Side-chain substitutions in a nanobody against an archaeal DUF4258 protein

The target is a DUF4258 domain-containing protein from a Candidatus Woesearchaeota archaeon, or possibly one domain of it.

Target sequence: MQIHYTEHAQKRMKQRAITLPEVEHVLMHPTFVLKHTDGRNESGGTINNRKIRVIFTLQEKHIKVITVI

Starting nanobody (VHH) sequence: EVQLVESGGGLVQPGGSLRLSCVGSGRSLSDYVFGWYRQAPGQEPEFLARIYDPDVIFYADSVKGRFTISRDLAKSTVYLQMDYLKPEDTAVYYCNAISYSGSDSAWGQGTQVTVSS

Computed backbone of the complex, before any changes:
């Protein structure tokens, strides 16, 4: 699965020291998911006692990560 | 809360194929993200596949090209098509559902797959 990151998402990942493998792990192994009314999706999980929330949209054959919280 | 029941496991020869089914009840499957896992004797559980929708699917490297996850919303069923089976695919296979509401998840009871001559 291809994962594309917006410039905003990359900035947030740097600010919060969240790595590409951690985002991928949350997308593959979410402990919760949420579908927002504006069409965005959220997958969340905990890695090393840190809660990570990935906000994304589903595209044809790829995921576009909008931000990470 | 969704309830999941796996079926389709059994004994198959190396090189063979099986299709596992995971039937959901209690809620619409469109409200869930689904996955398949397996656990072999003496091993840690292993992630196999995750489906967010028909076009957004993740596979573990160990099964890419051989296994296919899919779903049929009308039949309330998630499938795992397994081709070119090998003895190392022997395990109990579990399906998993995670609600888009953020409020619940579920696991099936598992179905045994044995690949042996």
């Amino acid at each position: 699965m291809q994962i594309h990151y917006t410039e905003h998402a990359q900035k947030r990942m740097k600010q919060r020291a969240i790595t590409l493998p951690e985002v991928e792990h949350v997308l593959m192994h979410p402990t919760f998911v949420l579908k927002h009314t504006d069409g965005r999706n959220e997958s969340g999980g905990t890695i090393n006692n840190r809660k990570i929330r990935v906000i994304f949209t589903l595209q044809e054959k790829h995921i576009k990560v909008i931000t990470v919280i | 809360e969704v309830q999941l029941v796996e079926s389709g496991g059994g004994l198959v020869q190396p090189g063979g194929s099986l299709r596992l089914s995971c039937v959901g009840s209690g809620r619409s499957l469109s409200d869930y993200v689904f996955g398949w896992y397996r656990q072999a004797p003496g091993q840690e559980p292993e992630f196999l596949a995750r489906i967010y929708d028909p076009d957004v699917i993740f596979y573990a490297d160990s099964v890419k090209g051989r296994f296919t996850i899919s779903r049929d919303l009308a039949k309330s069923t998630v499938y795992l098509q397994m081709d070119y089976l090998k003895p190392e695919d022997t395990a109990v296979y579990y399906c998993n559902a995670i609600s888009y509401s953020g409020s619940d998840s579920a696991w099936g009871q598992g179905t045994q797959v044995t690949v042996s001559s």

Residues are numbered sequentially along each chain, not by an antibody scheme. All structures and effects on binding are predictions, drawn from computer-built interfaces rather than measured.

The site on the target includes a helix end at Leu27 and Met28, a strand running from Thr31 to Lys35, and a hydrophobic group formed by Met1, Ile3, Leu58 and Ile63. The nanobody's CDR2 faces the helix end and the hydrophobic group, while CDR3 lies along the strand, with smaller contacts from CDR1 and the framework. Each step alters the current lead, the best design so far, and is compared with it.

Step 1. In CDR3, the substitution is serine 101 to threonine. The serine only grazes target Val33 and Leu34. Predicted affinity is essentially unchanged, and the starting design remains the current lead. Threonine touches the same residues just as lightly, so its extra methyl group probably finds little to bury against.

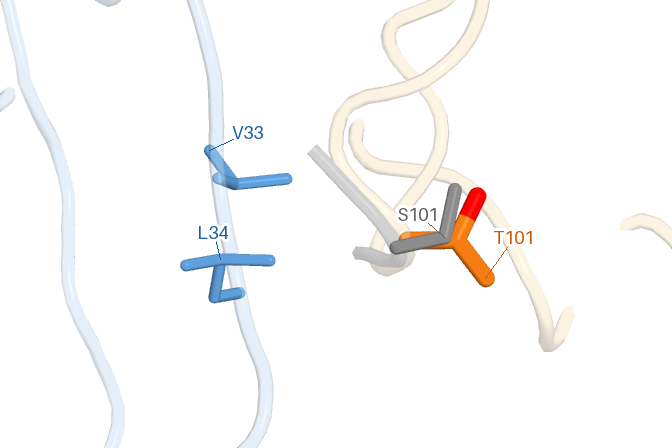
Serine 101 to threonine, with the old side chain in gray, the new one in orange, and target Val33 and Leu34 in blue. These views use one predicted model apiece and draw its polar contacts as dashes; the text counts only contacts that most of the models share.

Step 2. Valine 56 to tyrosine in CDR2 is paired with serine 99 to tyrosine in CDR3. Val56 rests against target Met1, Leu58 and Ile63, while Ser99 brushes target Val33. The modelled interface deteriorates, and neither substitution is kept. The variant has no reliable placement from which to read contacts. One or both large rings may be hard to accommodate.

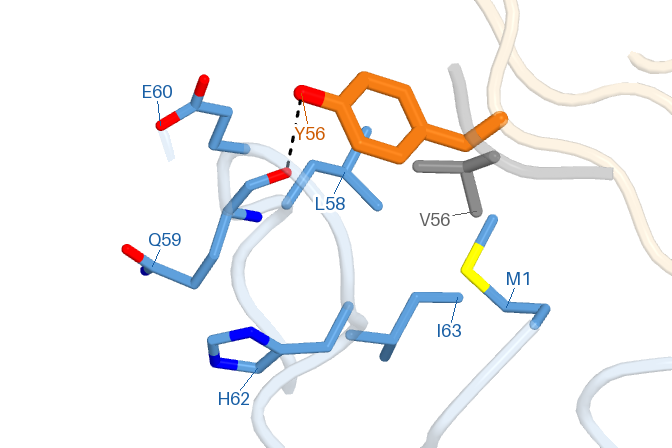
Valine 56 to tyrosine, near target Met1, Leu58 and Ile63.

Step 3. The substitution is tyrosine 52 to glutamine in CDR2. The tyrosine lies against target Leu27 and Phe56 and hydrogen-bonds to target Ser43 and the Leu27 backbone. Predicted affinity is far lower, so tyrosine stays. The new complex cannot be modelled with confidence. Glutamine can form hydrogen bonds too, but it probably cannot replace a rigid ring that also covers hydrophobic surface.

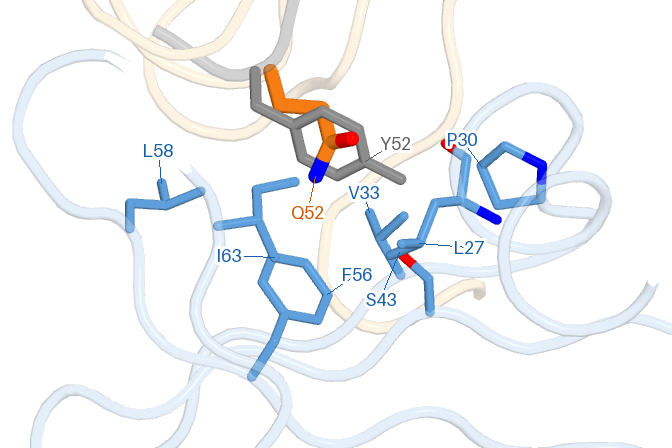
Tyrosine 52 to glutamine, overlaid on the earlier design's pose beside target Leu27, Ser43 and Phe56.

Step 4. Tyrosine 52 to valine is combined with tyrosine 100 to glutamate. Tyr52 makes the contacts just described; Tyr100, in CDR3, covers target Val33, Leu34 and Lys35 and shares a backbone hydrogen bond with Lys35. The pair is predicted to weaken binding greatly and is dropped. No dependable binding geometry emerges. Losing aromatic packing in both loops is a plausible cause, though each loop's share is unknown.

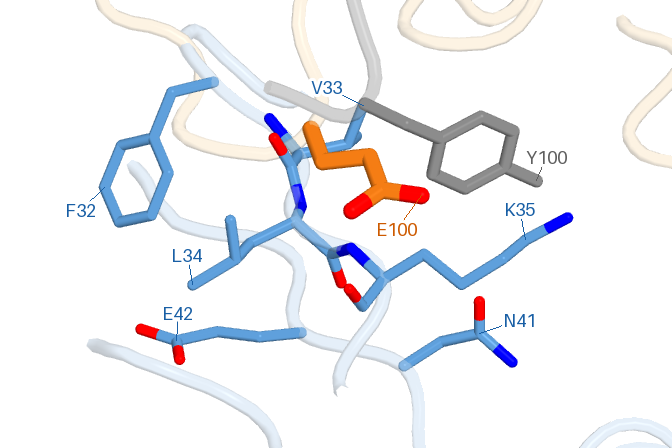
Tyrosine 100 to glutamate, overlaid on the earlier design's pose beside target Val33, Leu34 and Lys35.

Step 5. This step changes arginine 50 to proline in CDR2. The arginine donates a hydrogen bond to the backbone of target Met28. Predicted affinity is lower, and arginine is retained. The variant's position on the target is uncertain. Proline has no donor for that bond, and its constrained backbone may also disturb the start of CDR2.

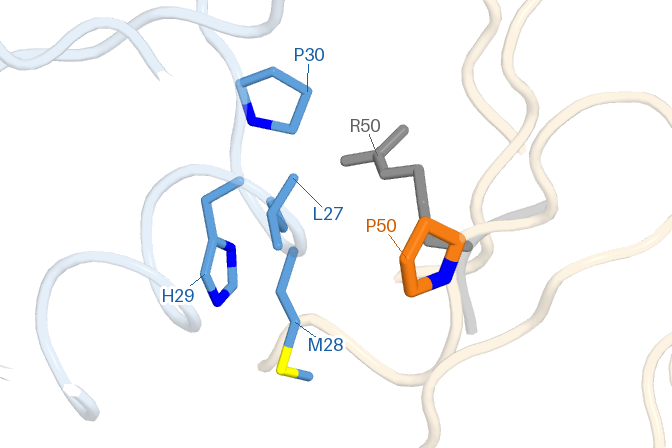
Arginine 50 to proline, near target Leu27, Met28, His29 and Pro30.

Step 6. Tyrosine 52 to aspartate accompanies tyrosine 100 to glutamine. The first ring contacts target Leu27 and Phe56, the second the target strand from Val33 to Lys35. The modelled interface deteriorates sharply, leaving the current lead in place. New contacts cannot be assigned reliably, but a short, charged aspartate seems poorly suited to the largely hydrophobic surroundings of position 52, and the glutamine may add to the loss.

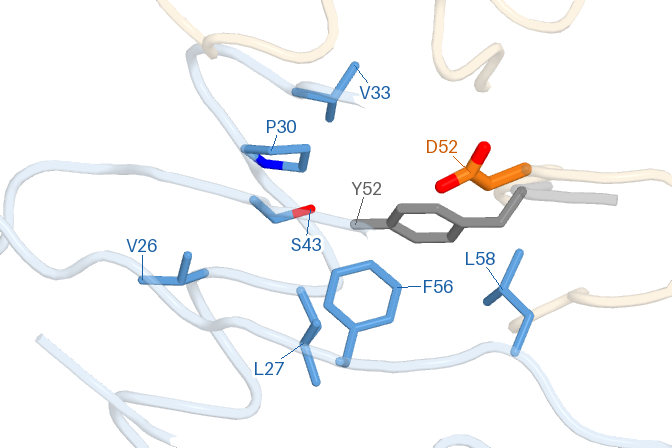
Tyrosine 52 to aspartate, overlaid on the earlier design's pose beside target Leu27, Ser43 and Phe56.

Step 7. CDR2 receives valine 56 to arginine and phenylalanine 58 to glutamine. Val56 contacts target Met1, Leu58 and Ile63, and Phe58 nestles among target Met1, Ile3, Leu27, Met28 and Ile63. Predicted affinity is much lower, and both substitutions are discarded. No convincing complex is found. Burying charged and polar groups on this greasy surface would probably cost them their water contacts with little in return.

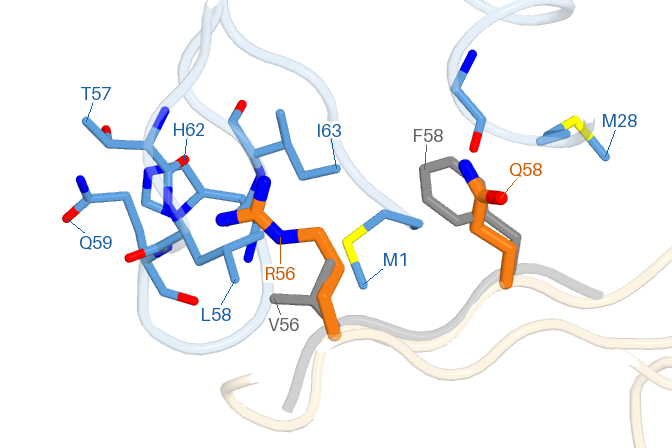
Valine 56 to arginine and phenylalanine 58 to glutamine, overlaid on the earlier design's pose near target Met1, Leu27, Met28, Leu58 and Ile63.

Step 8. Tyrosine 100 to glutamine is now made alone, replacing the ring that covers target Val33, Leu34 and Lys35. It is predicted to weaken binding and is not kept. The resulting geometry is uncertain. Glutamine could in principle keep the backbone hydrogen bond, so lost side-chain packing is the likelier cause. The larger decline in step 6 suggests that Asp52 does harm of its own.

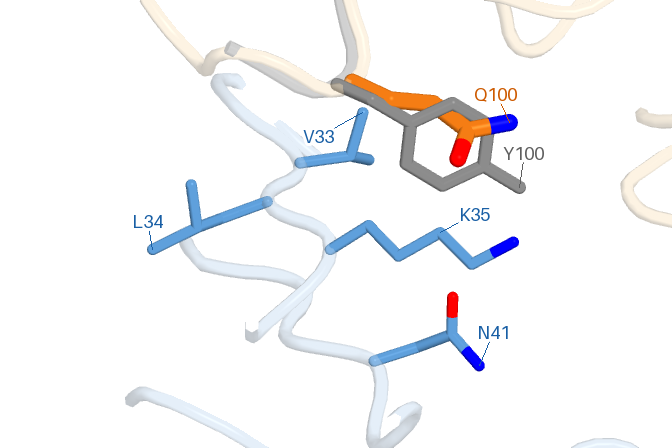
Tyrosine 100 to glutamine, with target Val33, Leu34, Lys35 and Asn41.

Step 9. The substitution is valine 56 to histidine, at the position touching target Met1, Leu58 and Ile63. The modelled interface improves greatly, and this variant becomes the current lead. His56 preserves that packing and adds hydrogen bonds to the backbone of target Gln59 and His62. Its compact ring, able both to donate and to accept hydrogen bonds, appears to suit a spot where hydrophobic side chains meet exposed loop backbone.

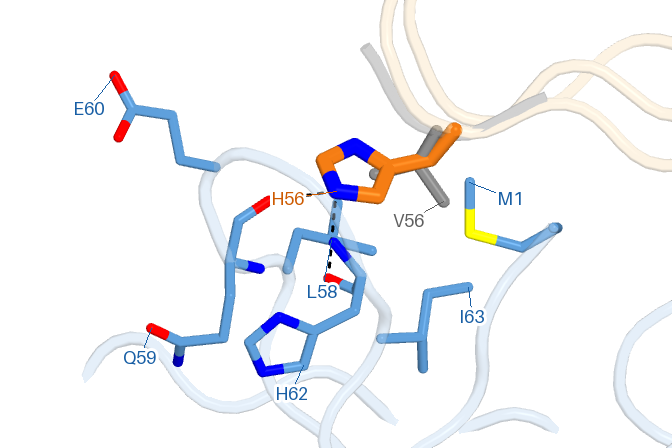
Valine 56 to histidine, with target Met1, Leu58, Gln59, His62 and Ile63.

Step 10. Arginine 50 to glutamine is made with tyrosine 100 to phenylalanine. In the current lead, Arg50 bonds to the target Met28 backbone, while Tyr100 lies against target Val33 and Lys35 and keeps its backbone bond. Predicted affinity is far lower, and the pair is rejected. Neither new residue holds a steady contact. Binder Tyr52 also loses its packing on target Leu27 and its bond to Ser43, and binder His56 loses its bond to target His62. The whole nanobody may shift, though neither substitution can be blamed alone.

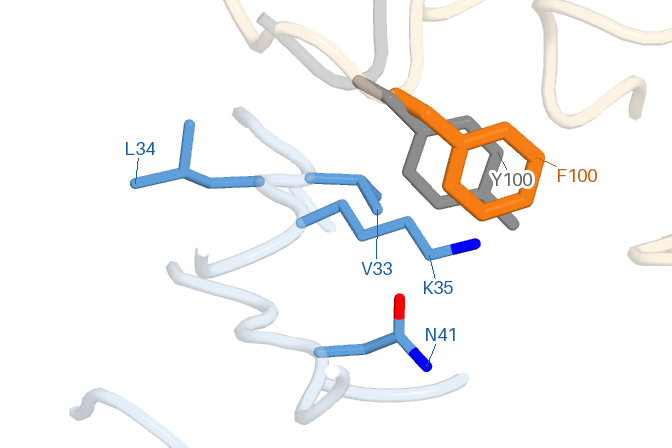
Tyrosine 100 to phenylalanine, with target Val33, Leu34, Lys35 and Asn41.

Step 11. CDR3 receives serine 99 to tyrosine and tyrosine 100 to lysine. Ser99 scarcely reaches target Val33, whereas Tyr100 leans on it and on Lys35. The modelled interface deteriorates, so the current lead stands. Tyr99 gains no real contact. Lys100 makes backbone hydrogen bonds with target Leu34 and Lys35 but lacks the ring's packing, and binder Gly102 loses its backbone bond to target Val33. The loop seems to settle less favorably along the strand.

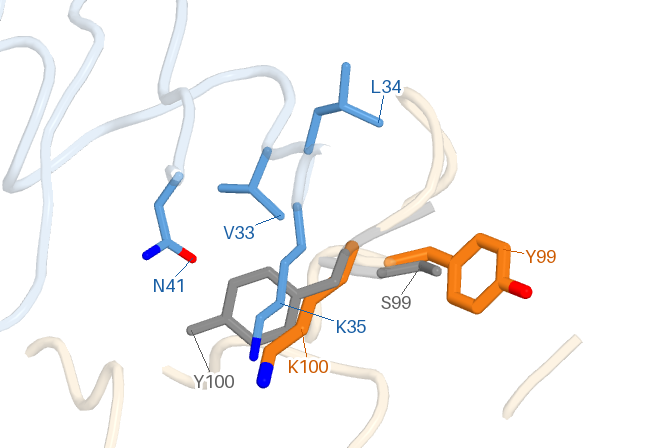
Serine 99 to tyrosine and tyrosine 100 to lysine, with target Val33, Leu34, Lys35 and Asn41.

Step 12. Tyrosine 100 to arginine is paired with serine 105 to asparagine, also in CDR3. Tyr100 covers target Val33 and Lys35, and Ser105 has no consistent contact. Predicted affinity is higher, and both substitutions join His56 in the current lead. Arg100 retains only the backbone bond to target Lys35, while Asn105 hydrogen-bonds to the backbone of target Thr31. That new bond may outweigh the lost packing, but neither substitution is tested alone.

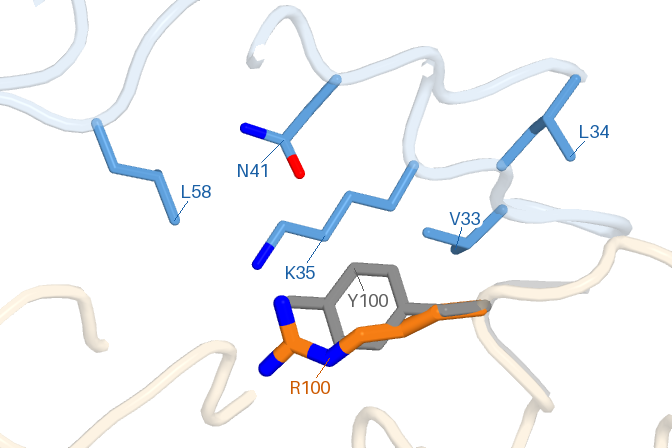
Tyrosine 100 to arginine, with target Val33, Leu34, Lys35 and Asn41.

Step 13. This step changes aspartate 55 to isoleucine in CDR2. The aspartate lightly touches target Met1 and Glu60. The modelled interface is about as good as before, and the substitution is not carried forward. Ile55 rests against target Glu60, but a hydrophobic contact with a charged loop residue probably offers little.

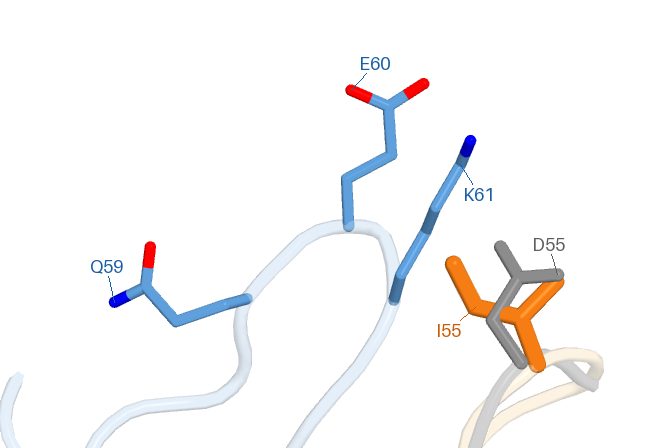
Aspartate 55 to isoleucine, with target Gln59, Glu60 and Lys61.

Step 14. Aspartate 55 to asparagine accompanies arginine 100 to tryptophan. Asp55 skims target Met1 and Glu60, and Arg100 holds target Lys35 through its backbone. The pair is predicted to strengthen binding and enters the current lead. Asn55 remains marginal, whereas Trp100 keeps the backbone bond and spreads over target Val33, Leu34, Lys35 and Asn41. The broad indole ring is a likely contributor, although removing a negative charge near target Glu60 could also help.

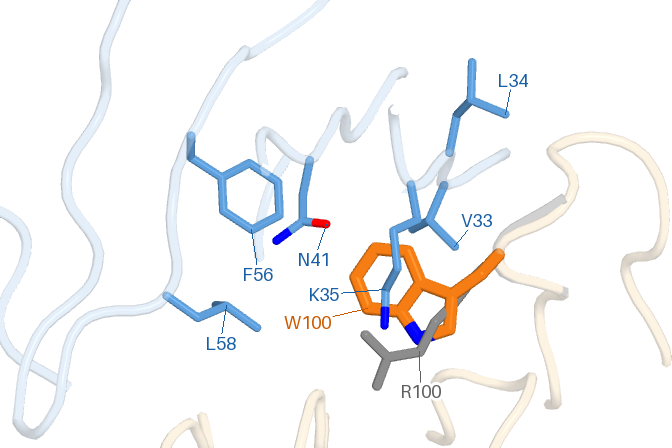
Arginine 100 to tryptophan, with target Val33, Leu34, Lys35 and Asn41.

Step 15. Phenylalanine 58 to asparagine is combined with serine 99 to leucine. Phe58 sits among target Met1, Ile3, Leu27, Met28 and Ile63, while Ser99 grazes target Val33. Predicted affinity is far lower, and neither is kept. The variant cannot be placed with confidence. As in step 7, a polar amide replaces Phe58, which points to lost hydrophobic packing, though both steps include a second substitution.

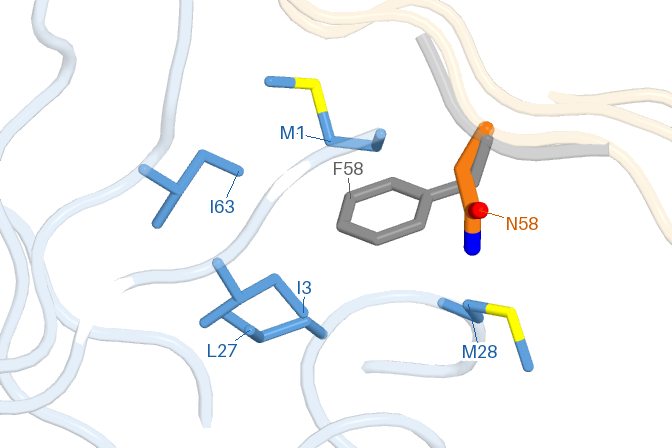
Phenylalanine 58 to asparagine, overlaid on the earlier design's pose among target Met1, Ile3, Leu27, Met28 and Ile63.

Step 16. Valine 33 to asparagine in CDR1 is made with serine 99 to proline. The binder's Val33 presses against the target's Val33, which Ser99 only brushes. The modelled interface deteriorates severely, and the current lead is retained. Both new residues merely graze target Val33. Binder Arg50 gains contact with target Pro30, but Trp100 loses target Leu34 and Asn105 loses its bond to target Thr31. Weaker hydrophobic contact and a CDR3 reshaped by proline may both contribute.

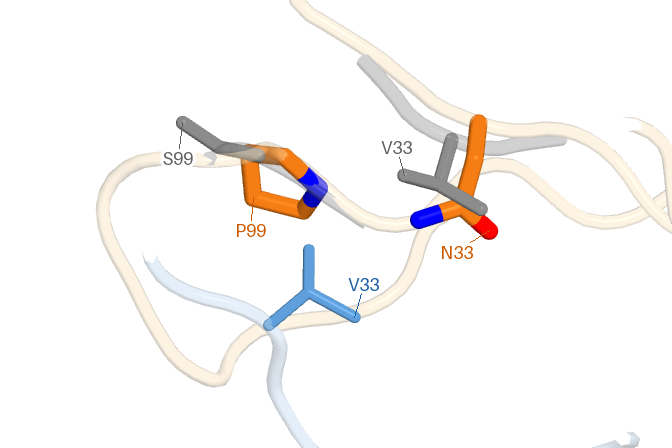
Binder valine 33 to asparagine and serine 99 to proline, beside target Val33.

The best design overall comes from step 14. Relative to the start it carries aspartate 55 to asparagine, valine 56 to histidine, tyrosine 100 to tryptophan and serine 105 to asparagine. Its interface is modelled with confidence, and its predicted affinity is far higher than the starting design's.

Final sequence: EVQLVESGGGLVQPGGSLRLSCVGSGRSLSDYVFGWYRQAPGQEPEFLARIYDPNHIFYADSVKGRFTISRDLAKSTVYLQMDYLKPEDTAVYYCNAISWSGSDNAWGQGTQVTVSS

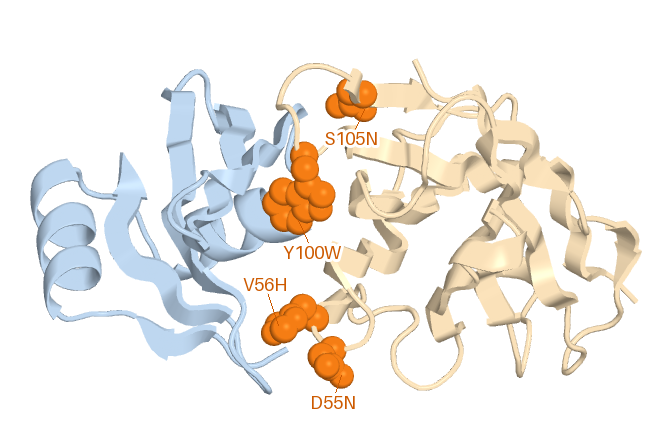
The final complex, with the target in pale blue, the nanobody in pale orange and the side chains that differ from the start as orange spheres.

Against this target, the predictions favor rings that cover hydrophobic surface, combined with hydrogen bonds to the target's backbone. In CDR2 they favor Tyr52 against target Leu27, Ser43 and Phe56, Phe58 in the hydrophobic patch, and Arg50 reaching the target Met28 backbone. His56, which both packs and bonds to the target loop, gives the clearest single predicted gain.

Along the target strand, the favored design has a broad tryptophan at binder position 100, backbone bonds from positions 100 and 102, a hydrogen-bonding asparagine at 105 and a hydrophobic valine at 33, though the evidence for these side chains comes from paired substitutions. Binder Phe47 and Ile98 add packing but are never varied, and positions 55 and 101 tolerate the changes tried. The predictions argue against smaller or non-aromatic residues at 52 and 58, proline at 50 and glutamine at 100. Serine is the safer choice at 99, since every pair that replaces it lowers predicted affinity.